# Substitutions in a nanobody directed at a MIP18 family-like protein

The target is a MIP18 family-like domain-containing protein from Oligohymenophorea, possibly a single domain of it: MQNIIDDIYYIIYNIRDPEIPQTLGQLDVIQKEFINIEGSRITIYWKPTVKHCSFALQIALSIRVKLSQELLNYKSYKIHIIVKDNLHNQKSQIDKQVNDKERYLAAMENEYLMNFINQLIN

The starting binder is a nanobody (VHH): QVQLQESGGGLVQPGGSLRLSCAASGFTFSDYAMSWVRQAPGEGREWVSSISGSGYLSYYADSVKGRFTIARDNVKNTLYLLMDSLKSDDTAVYYCARIDALAEPDSWGQGTQVTVSS

Here is the predicted structure of the unmutated complex.
């Protein structure tokens, strides 16, 4: 459990924030304490830097994309990426888009959205 | 009411340069990511470039990377697209768009025509 929490944390730590010249880990957007594991279900809470962040979907999807590339046995987990508390005005829509498999797979077919995400994760 | 007004388009020779501007009003400009999107005749809209609200990070489609520069002036509430080394394939109407948290344009300008022809 601690090893997989550490793996997840350090995989997503270096994702760049689009608004502030720091990483999600440096900004405490993600924290180890925000990662909860129950069997094969992983829940990752994250804190937007502002309530109306225009890149909130891109940030949430970048977490999913980077884990899909780098987390060992990614496909064996059910991963939920949730805006922490009520820290974004569109939380319910963002959470639905990044956690519903049909929705996030459709989003990953969007060229301009993926060009954005690839610049955050690389 | 959100208003976006593009300007600066025109006719230019291949290899030439243009600067597009987008004047924004009716919202707190610096709170929003902004994009340039273009539409060539008979084509769908193609994302060109985006910039964060602070201006810290900017992103480009592969087709324009190294030739175009997106910029914003949050004092003047203006978005720019600096286009260099223009090619005939860059001919399109260029739109300024405000981007919501679902990565979707929620407001558009009327567009400005860029034509690259010898």
């Amino acid at each position: 459990m601690q090893n997989i929490i550490d793996d997840i944390y350090y995989i997503i730590y270096n994702i760049r924030d689009p608004e502030i010249p720091q990483t999600l880990g440096q900004l405490d957007v993600i924290q180890k304490e925000f990662i909860n594991i129950e069997g094969s279900r992983i829940t990752i809470y994250w804190k937007p830097t502002v309530k109306h962040c225009s890149f909130a979907l891109q940030i949430a999807l970048s977490i999913r994309v980077k884990l899909s590339q780098e987390l060992l046995n990614y496909k064996s987990y059910k991963i939920h990426i949730i805006v922490k508390d009520n820290l974004h005005n569109q939380k319910s829509q963002i959470d639905k888009q990044v956690n519903d498999k049909e929705r996030y797979l459709a989003a990953m077919e969007n060229e301009y959205l993926m060009n954005f995400i690839n610049q955050l994760i690389n | 009411q959100v208003q976006l007004q593009e300007s600066g388009g025109g006719l230019v020779q291949p290899g030439g340069s243009l600067r597009l501007s987008c004047a924004a009003s009716g919202f707190t400009f610096s709170d929003y990511a902004m994009s340039w999107v273009r539409q060539a005749p008979g084509e769908g809209r193609e994302w060109v470039s985006s910039i964060s609200g602070s201006g810290y990070l900017s992103y480009y489609a592969d087709s324009v990377k190294g030739r175009f520069t997106i910029a914003r002036d949050n004092v003047k509430n203006t978005l720019y697209l600096l286009m260099d080394s223009l090619k005939s394939d860059d001919t399109a109407v260029y739109y300024c768009a405000r981007i919501d948290a679902l990565a979707e344009p929620d407001s558009w300008g009327q567009g400005t025509q860029v034509t690259v022809s010898s």

Numbering runs sequentially along each chain and follows no antibody scheme. All structures and binding effects described here are computed, not measured.

The site combines target loops around P18–P21 and H52–S54 with helical surfaces bearing L57, Q93–I94 and Y112–L120. The starting binder's CDR2 spans the P18 loop and the F116 helix, CDR1 meets target H52 and F55, and CDR3 reaches target S54, L57, Q93 and I94. Each round modifies the current lead, initially the starting design, and is compared with it.

## Round 1

Substituting A to V at position 33 and Y to R at position 59 moves predicted binding downward. In the lead, binder A33 rests against target F55, while binder Y59 covers target F116, Q119 and L120. The variant cannot be placed reliably. A charge on this largely nonpolar patch may be costly, but the two effects are not separated.

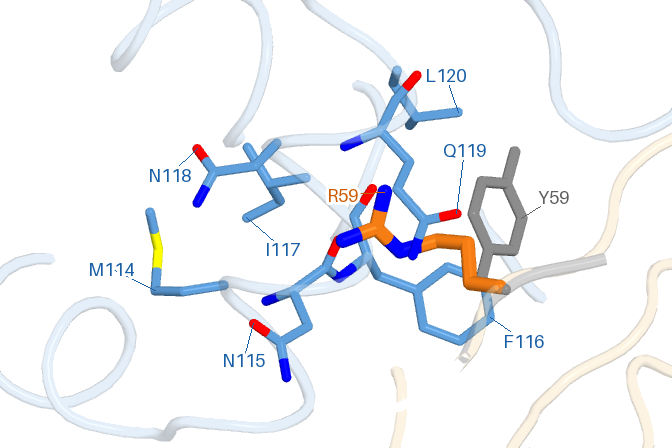
Y to R at position 59, overlaid on the earlier pose, with the old side chain gray, the new one orange, and target residues including F116, Q119 and L120 blue. The close-ups each come from a single predicted structure, whose polar contacts are dashed; the text follows the consensus of the predictions, so the two can differ.

## Round 2

L to N at position 102, placed in the current lead, shifts predicted binding very unfavorably. Binder L102 in CDR3 lies against target Q93 and I94, and with asparagine no dependable binding mode emerges. The two side chains are similar in size, which suggests that this patch needs the hydrophobic character of leucine.

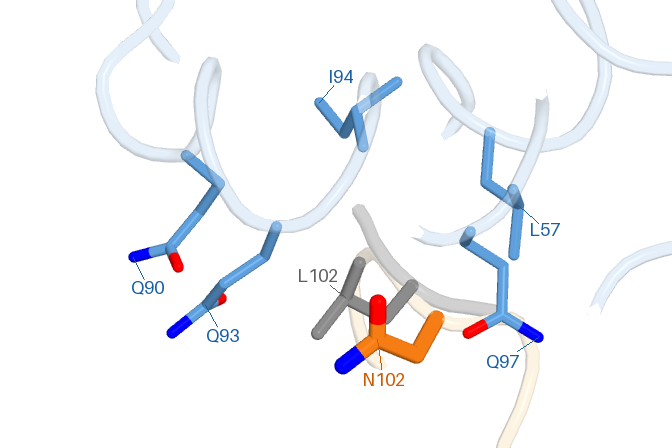
L to N at position 102, near target Q90, Q93, I94 and Q97.

## Round 3

Y to H at position 32 with L to Y at position 57 is predicted to be binding-neutral, and the lead is unchanged. Binder Y32 only grazes target S54, whereas H32 contacts target H52. Binder Y57 meets target P18 as leucine did. However, binder S52 loses its hydrogen bond to the target P18 backbone, and binder Y56 loses contact with target I20. Gains and losses may cancel.

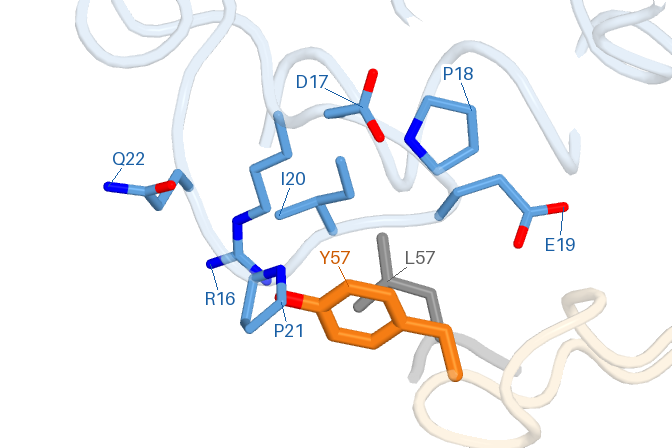
L to Y at position 57, beside the target loop from R16 to Q22.

## Round 4

With I to W at position 51, the binder is expected to underperform the current lead. Binder I51 in CDR2 has no consistent target contact and the variant's placement is uncertain, so contacts do not explain the loss. The bulky indole might disturb the neighboring CDR2 residues that do engage the target.

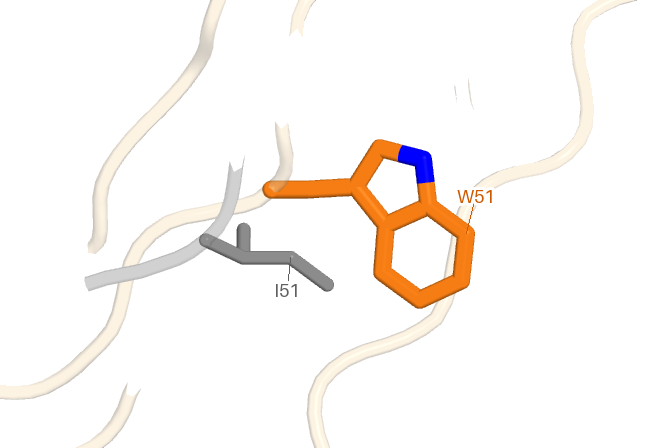
I to W at position 51, with no target residue near enough to draw.

## Round 5

For A to Y at position 33 with S to M at position 52, the direction of predicted binding is sharply downward. In the lead, both binder residues touch target F55, and binder S52 also contacts target E19 and hydrogen-bonds to the P18 backbone. No reliable complex is obtained for the variant. Methionine lacks the serine hydroxyl and both replacements add bulk, so a lost bond, crowding or both may contribute.

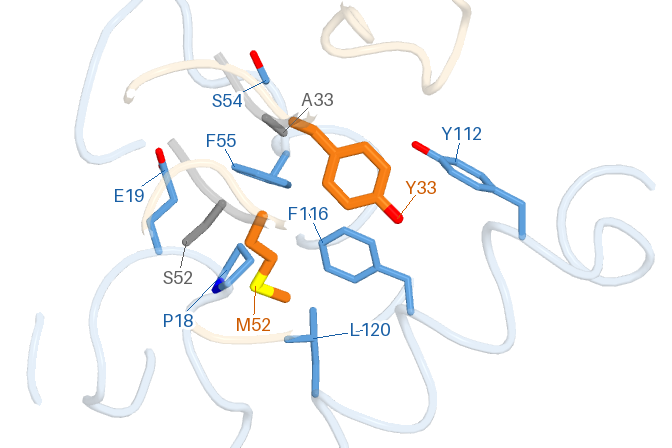
A to Y at position 33 and S to M at position 52, near target P18, E19, F55 and F116.

## Round 6

Introduced alone, S to I at position 52 causes a large unfavorable shift in predicted binding. Isoleucine cannot make the side-chain hydrogen bond that binder S52 offers the target P18 backbone, and the variant has no well-defined position on the target. The space beside target E19 and F55 appears to suit a small polar residue.

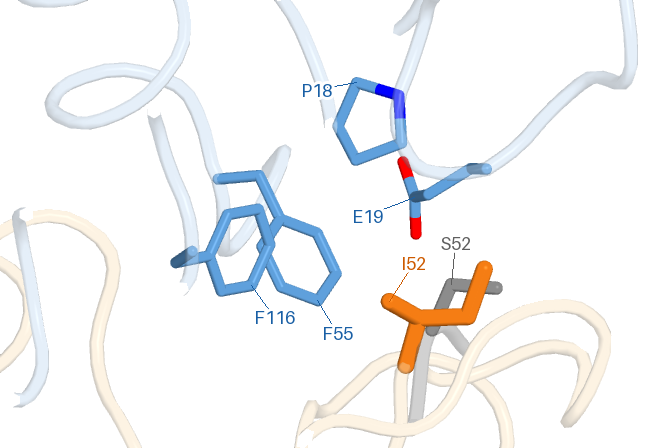
S to I at position 52, among target P18, E19, F55 and F116.

## Round 7

Y to R at position 56 with L to E at position 102 is a large loss for predicted binding. Binder Y56 normally lies on target I20 and P21, and binder L102 on target Q93 and I94. The new contacts cannot be assigned with confidence. Each substitution puts a charge where the lead uses nonpolar packing, so either could be damaging.

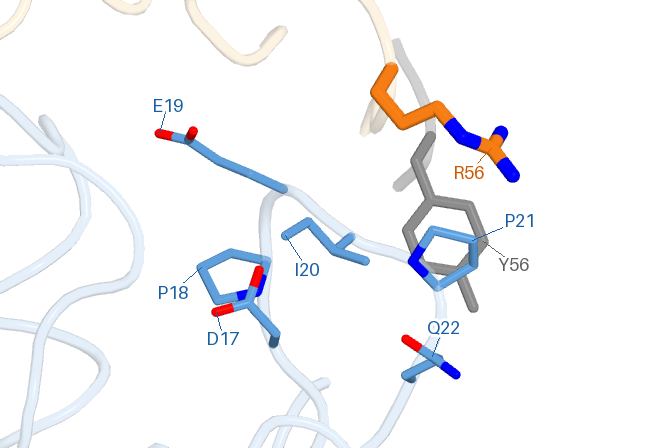
Y to R at position 56, beside target residues D17 to Q22.

## Round 8

Carrying S to F at position 50 and S to H at position 58, the binder is predicted to fall behind the current lead. Binder S50 sits against target F116, and binder S58 just brushes target Q119. The variant yields no trustworthy arrangement. Phenylalanine may be too large for a gap that serine already spans, although the histidine could also contribute.

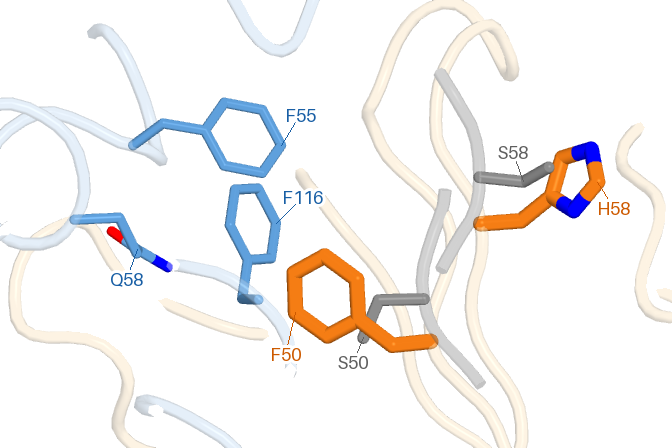
S to F at position 50 and S to H at position 58, with target F55, Q58 and F116.

## Round 9

L to M at position 57 with Y to T at position 59 moves predicted binding upward, and this variant becomes the current lead. Binder L57 contacts only target P18, whereas M57 also reaches F116, Q119 and L120. Binder T59 keeps target F116 and Q119 and exchanges L120 for N115. Elsewhere, binder S58 gains a backbone hydrogen bond to target Q119, and binder A103 meets target L113.

The smaller threonine may leave room for flexible methionine to bridge the target's loop and helix, but the gain can be credited only to the pair.

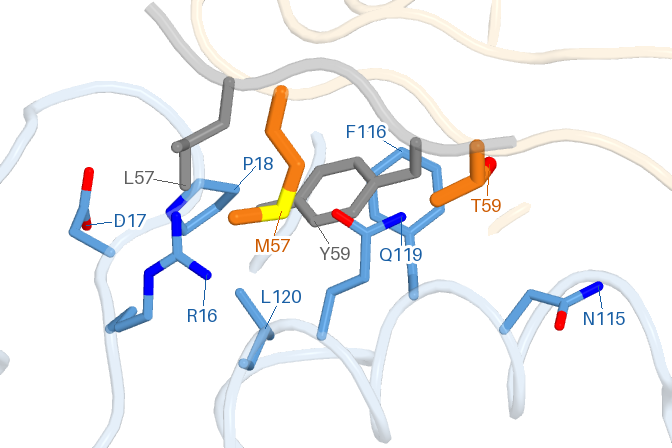
L to M at position 57 and Y to T at position 59, near target P18, N115, F116, Q119 and L120.

## Round 10

T to Y at position 59 and A to L at position 101, placed in the current lead, shift predicted binding very unfavorably. Binder T59 contacts target N115, F116 and Q119. Binder A101 nestles against target S54 and shares a backbone hydrogen bond with target L57. The variant's geometry is unresolved. Leucine could obstruct that close backbone approach, or the restored tyrosine could compete for space with binder M57.

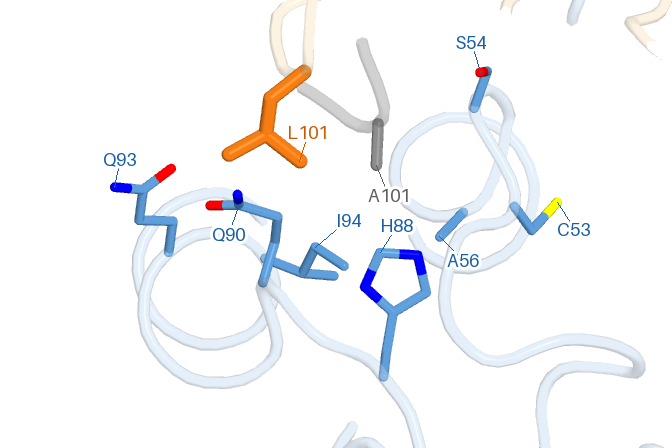
A to L at position 101, near target S54, A56, H88 and Q90.

## Round 11

A to K at position 33 with I to R at position 51 is a large predicted loss. Binder A33 contacts target F55, which binder I51 only skims, and the variant finds no convincing fit. Two long, positively charged side chains may be hard to accommodate near this aromatic residue.

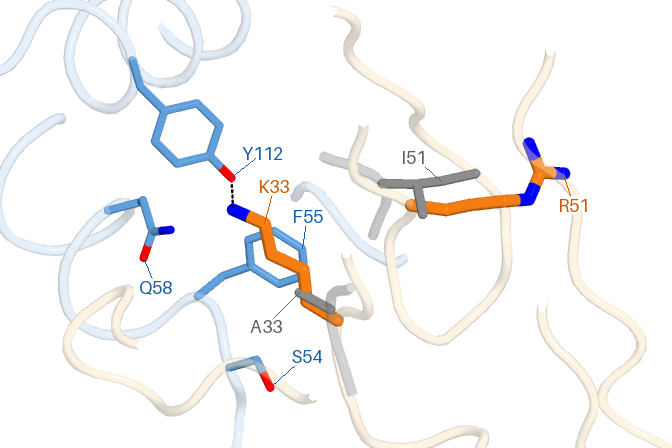
A to K at position 33 and I to R at position 51, with target S54, F55, Q58 and Y112.

## Round 12

With T to R at position 59 and I to W at position 99, the binder is expected to underperform the current lead. Binder R59 hydrogen-bonds to target Y112 and N115 and lies against Y112 and F116, but lacks threonine's contact with Q119. Binder W99 retains the backbone hydrogen bond to target S54.

Nearby, binder S50 trades contact with target F116 for a hydrogen bond to Y112, binder W47 leaves target N115, and binder S58 loses its bond to target Q119. The new polar contacts apparently do not repay what the pair disrupts.

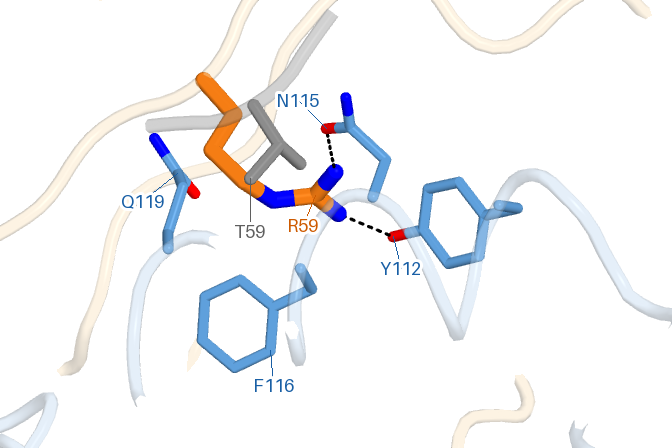
T to R at position 59, facing target Y112, N115, F116 and Q119.

## Round 13

For Y to A at position 32, the direction of predicted binding is upward, and the substitution is carried forward. Both side chains make only marginal contact with target S54, so direct contacts do not account for the gain. Removing the ring may let the binder's loops settle more favorably.

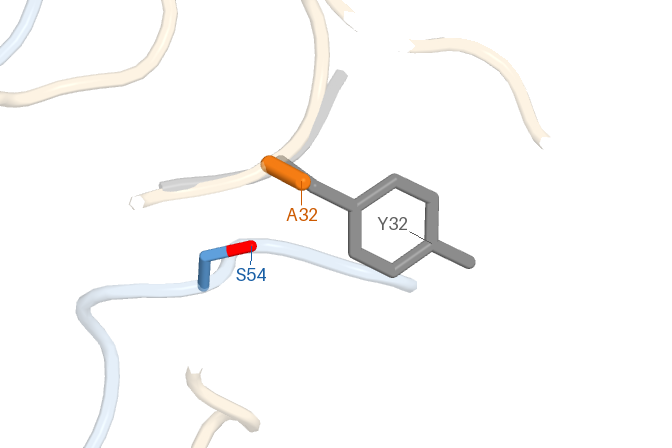
Y to A at position 32, near target S54.

## Round 14

A to G at position 101 leaves predicted binding about where it was, and the current lead keeps alanine. Glycine preserves the backbone hydrogen bond with target L57, gives up contact with target S54 and adds a backbone bond to target Q90. Binder D100 also engages Q90, and the backbone of binder I99 bonds to target S54. These additions may offset the missing methyl group and glycine's greater flexibility.

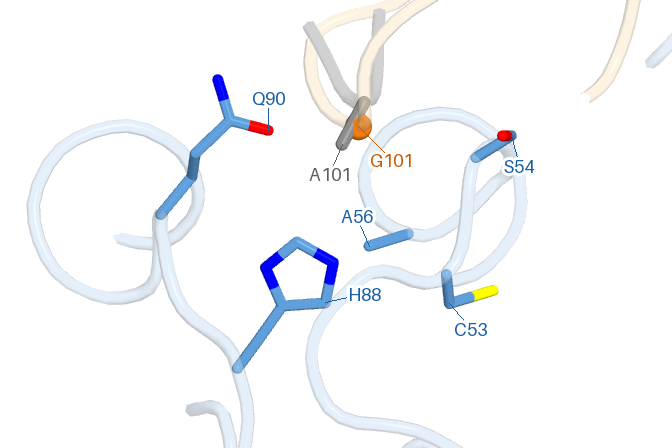
A to G at position 101, near target S54, A56, H88 and Q90.

## Round 15

D to I at position 31 with I to G at position 99 is a large loss for modelled binding. Binder D31 hydrogen-bonds to target H52 and, through its backbone, to target S54. The variant docks differently, with binder I31 against target Q69. Binder I99 lightly touches target S54 and Y112, whereas G99 has no persistent contact. Losing a polar anchor, loosening CDR3 or both could explain the move.

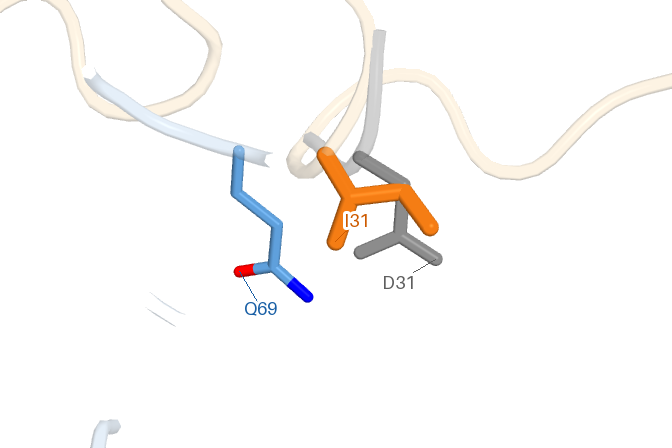
D to I at position 31, beside target Q69, with the old binder overlaid on the new pose.

## Round 16

With Y to V at position 56, the binder is predicted to trail the current lead. Binder Y56 extends across target P18, E19, I20 and P21, while valine makes only glancing contact with P18 and E19. The broad aromatic ring seems to cover this loop in a way that a short branched side chain cannot.

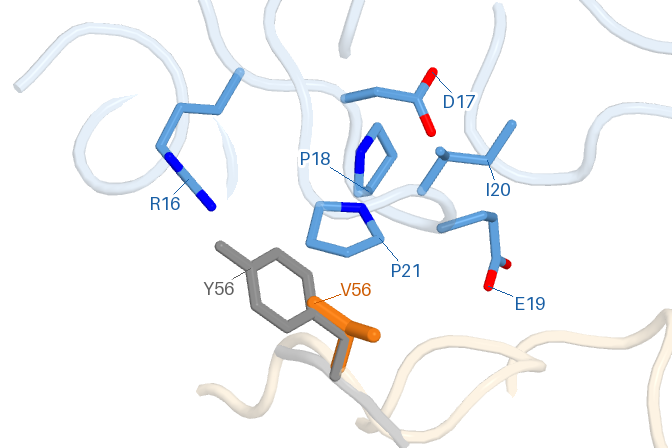
Y to V at position 56, along target residues R16 to P21.

## Round 17

A to F at position 33 with T to I at position 59 moves predicted binding upward, and both enter the current lead. Binder position 33 switches from target F55 to F116. Binder I59 keeps threonine's contacts with target F116 and Q119 and adds Y112 and N115. Binder S52 shifts its packing from target F55 to P18, while binder D31 and M57 no longer rest on target H52 and L120, respectively.

More hydrophobic surface around target F116 plausibly outweighs these losses, although neither substitution is tested alone. Position 33 evidently can hold a ring in this setting, so the earlier paired losses do not show that it must be small.

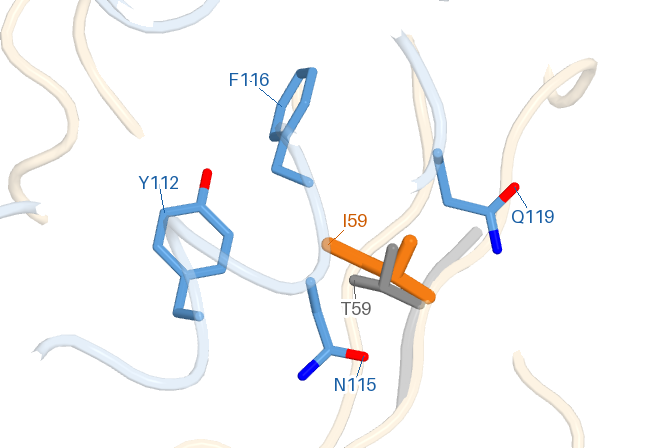
T to I at position 59, facing target Y112, N115, F116 and Q119.

## Round 18

S to M at position 35 and L to V at position 102, placed in the current lead, shift predicted binding unfavorably. Binder M35 lies against target Y112, which serine hardly reaches, and binder I99 also gains contact there. Binder V102 keeps target Q93 but loses I94. A cost from the shorter side chain would agree with the sensitivity of position 102 in round 2, but methionine may share responsibility.

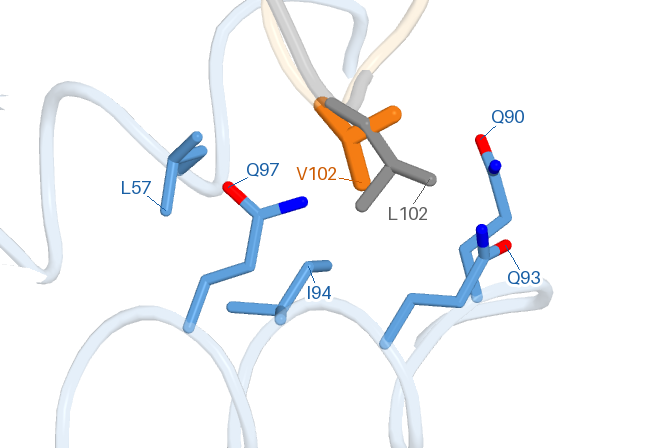
L to V at position 102, near target Q90, Q93, I94 and Q97.

## Round 19

S to T at position 52 is a loss for predicted binding. Threonine keeps both the hydrogen bond and the packing with target P18, and adds contact with target F55. Binder M57 regains target L120, while binder I59 loses target N115. These contacts do not clearly explain the result, but together with the methionine and isoleucine variants it suggests that even an extra methyl group is unwelcome here.

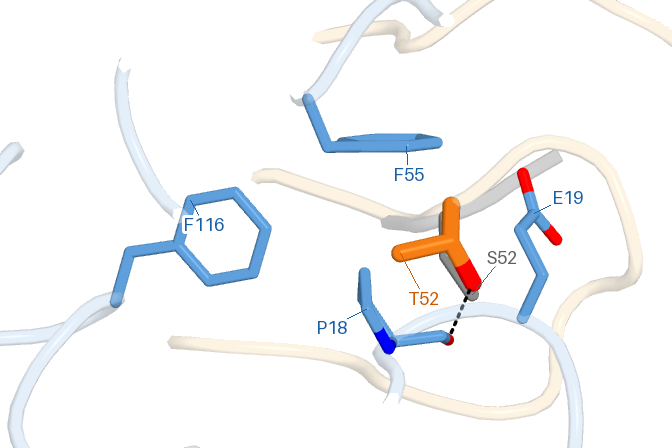
S to T at position 52, among target P18, E19, F55 and F116.

## Final design

The best design is the lead from round 17, whose predicted binding is far better than that of the start and whose interface is modelled with confidence. Its net substitutions are Y to A at position 32, A to F at position 33, L to M at position 57 and Y to I at position 59.

Final sequence: QVQLQESGGGLVQPGGSLRLSCAASGFTFSDAFMSWVRQAPGEGREWVSSISGSGYMSIYADSVKGRFTIARDNVKNTLYLLMDSLKSDDTAVYYCARIDALAEPDSWGQGTQVTVSS

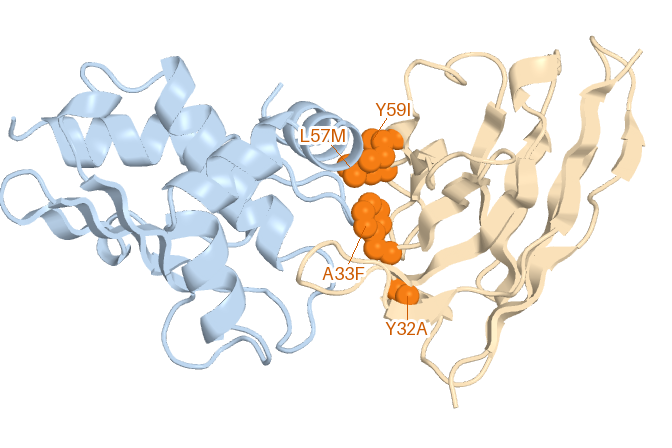
The final complex, with the target pale blue, the binder pale orange and side chains that differ from the start as orange spheres.

## What the target wants from a binder

On the target's Y112–Q119 helical face, the predictions favor hydrophobic side chains: binder F33, M57 and I59 converge on target F116, with framework W47 alongside. The evidence for those three comes from paired substitutions. At the target's P18–P21 loop, they favor a small hydrogen-bonding serine at binder position 52 and a broad aromatic at 56, while binder G53 and S54, never varied, hydrogen-bond to target E19.

In CDR3, the predictions favor leucine at 102 against target Q93 and I94, and alanine or glycine at 101, where the backbone pairs with target L57. At binder position 32, alanine is preferred to tyrosine.

The clearest changes to avoid in the binder are enlarging S52, shortening Y56, making L102 polar and placing tryptophan at 51. Charged residues at 33, 51, 56, 59 or 102 also accompany weaker predicted binding, though only in paired substitutions, as does replacing D31 and I99 together.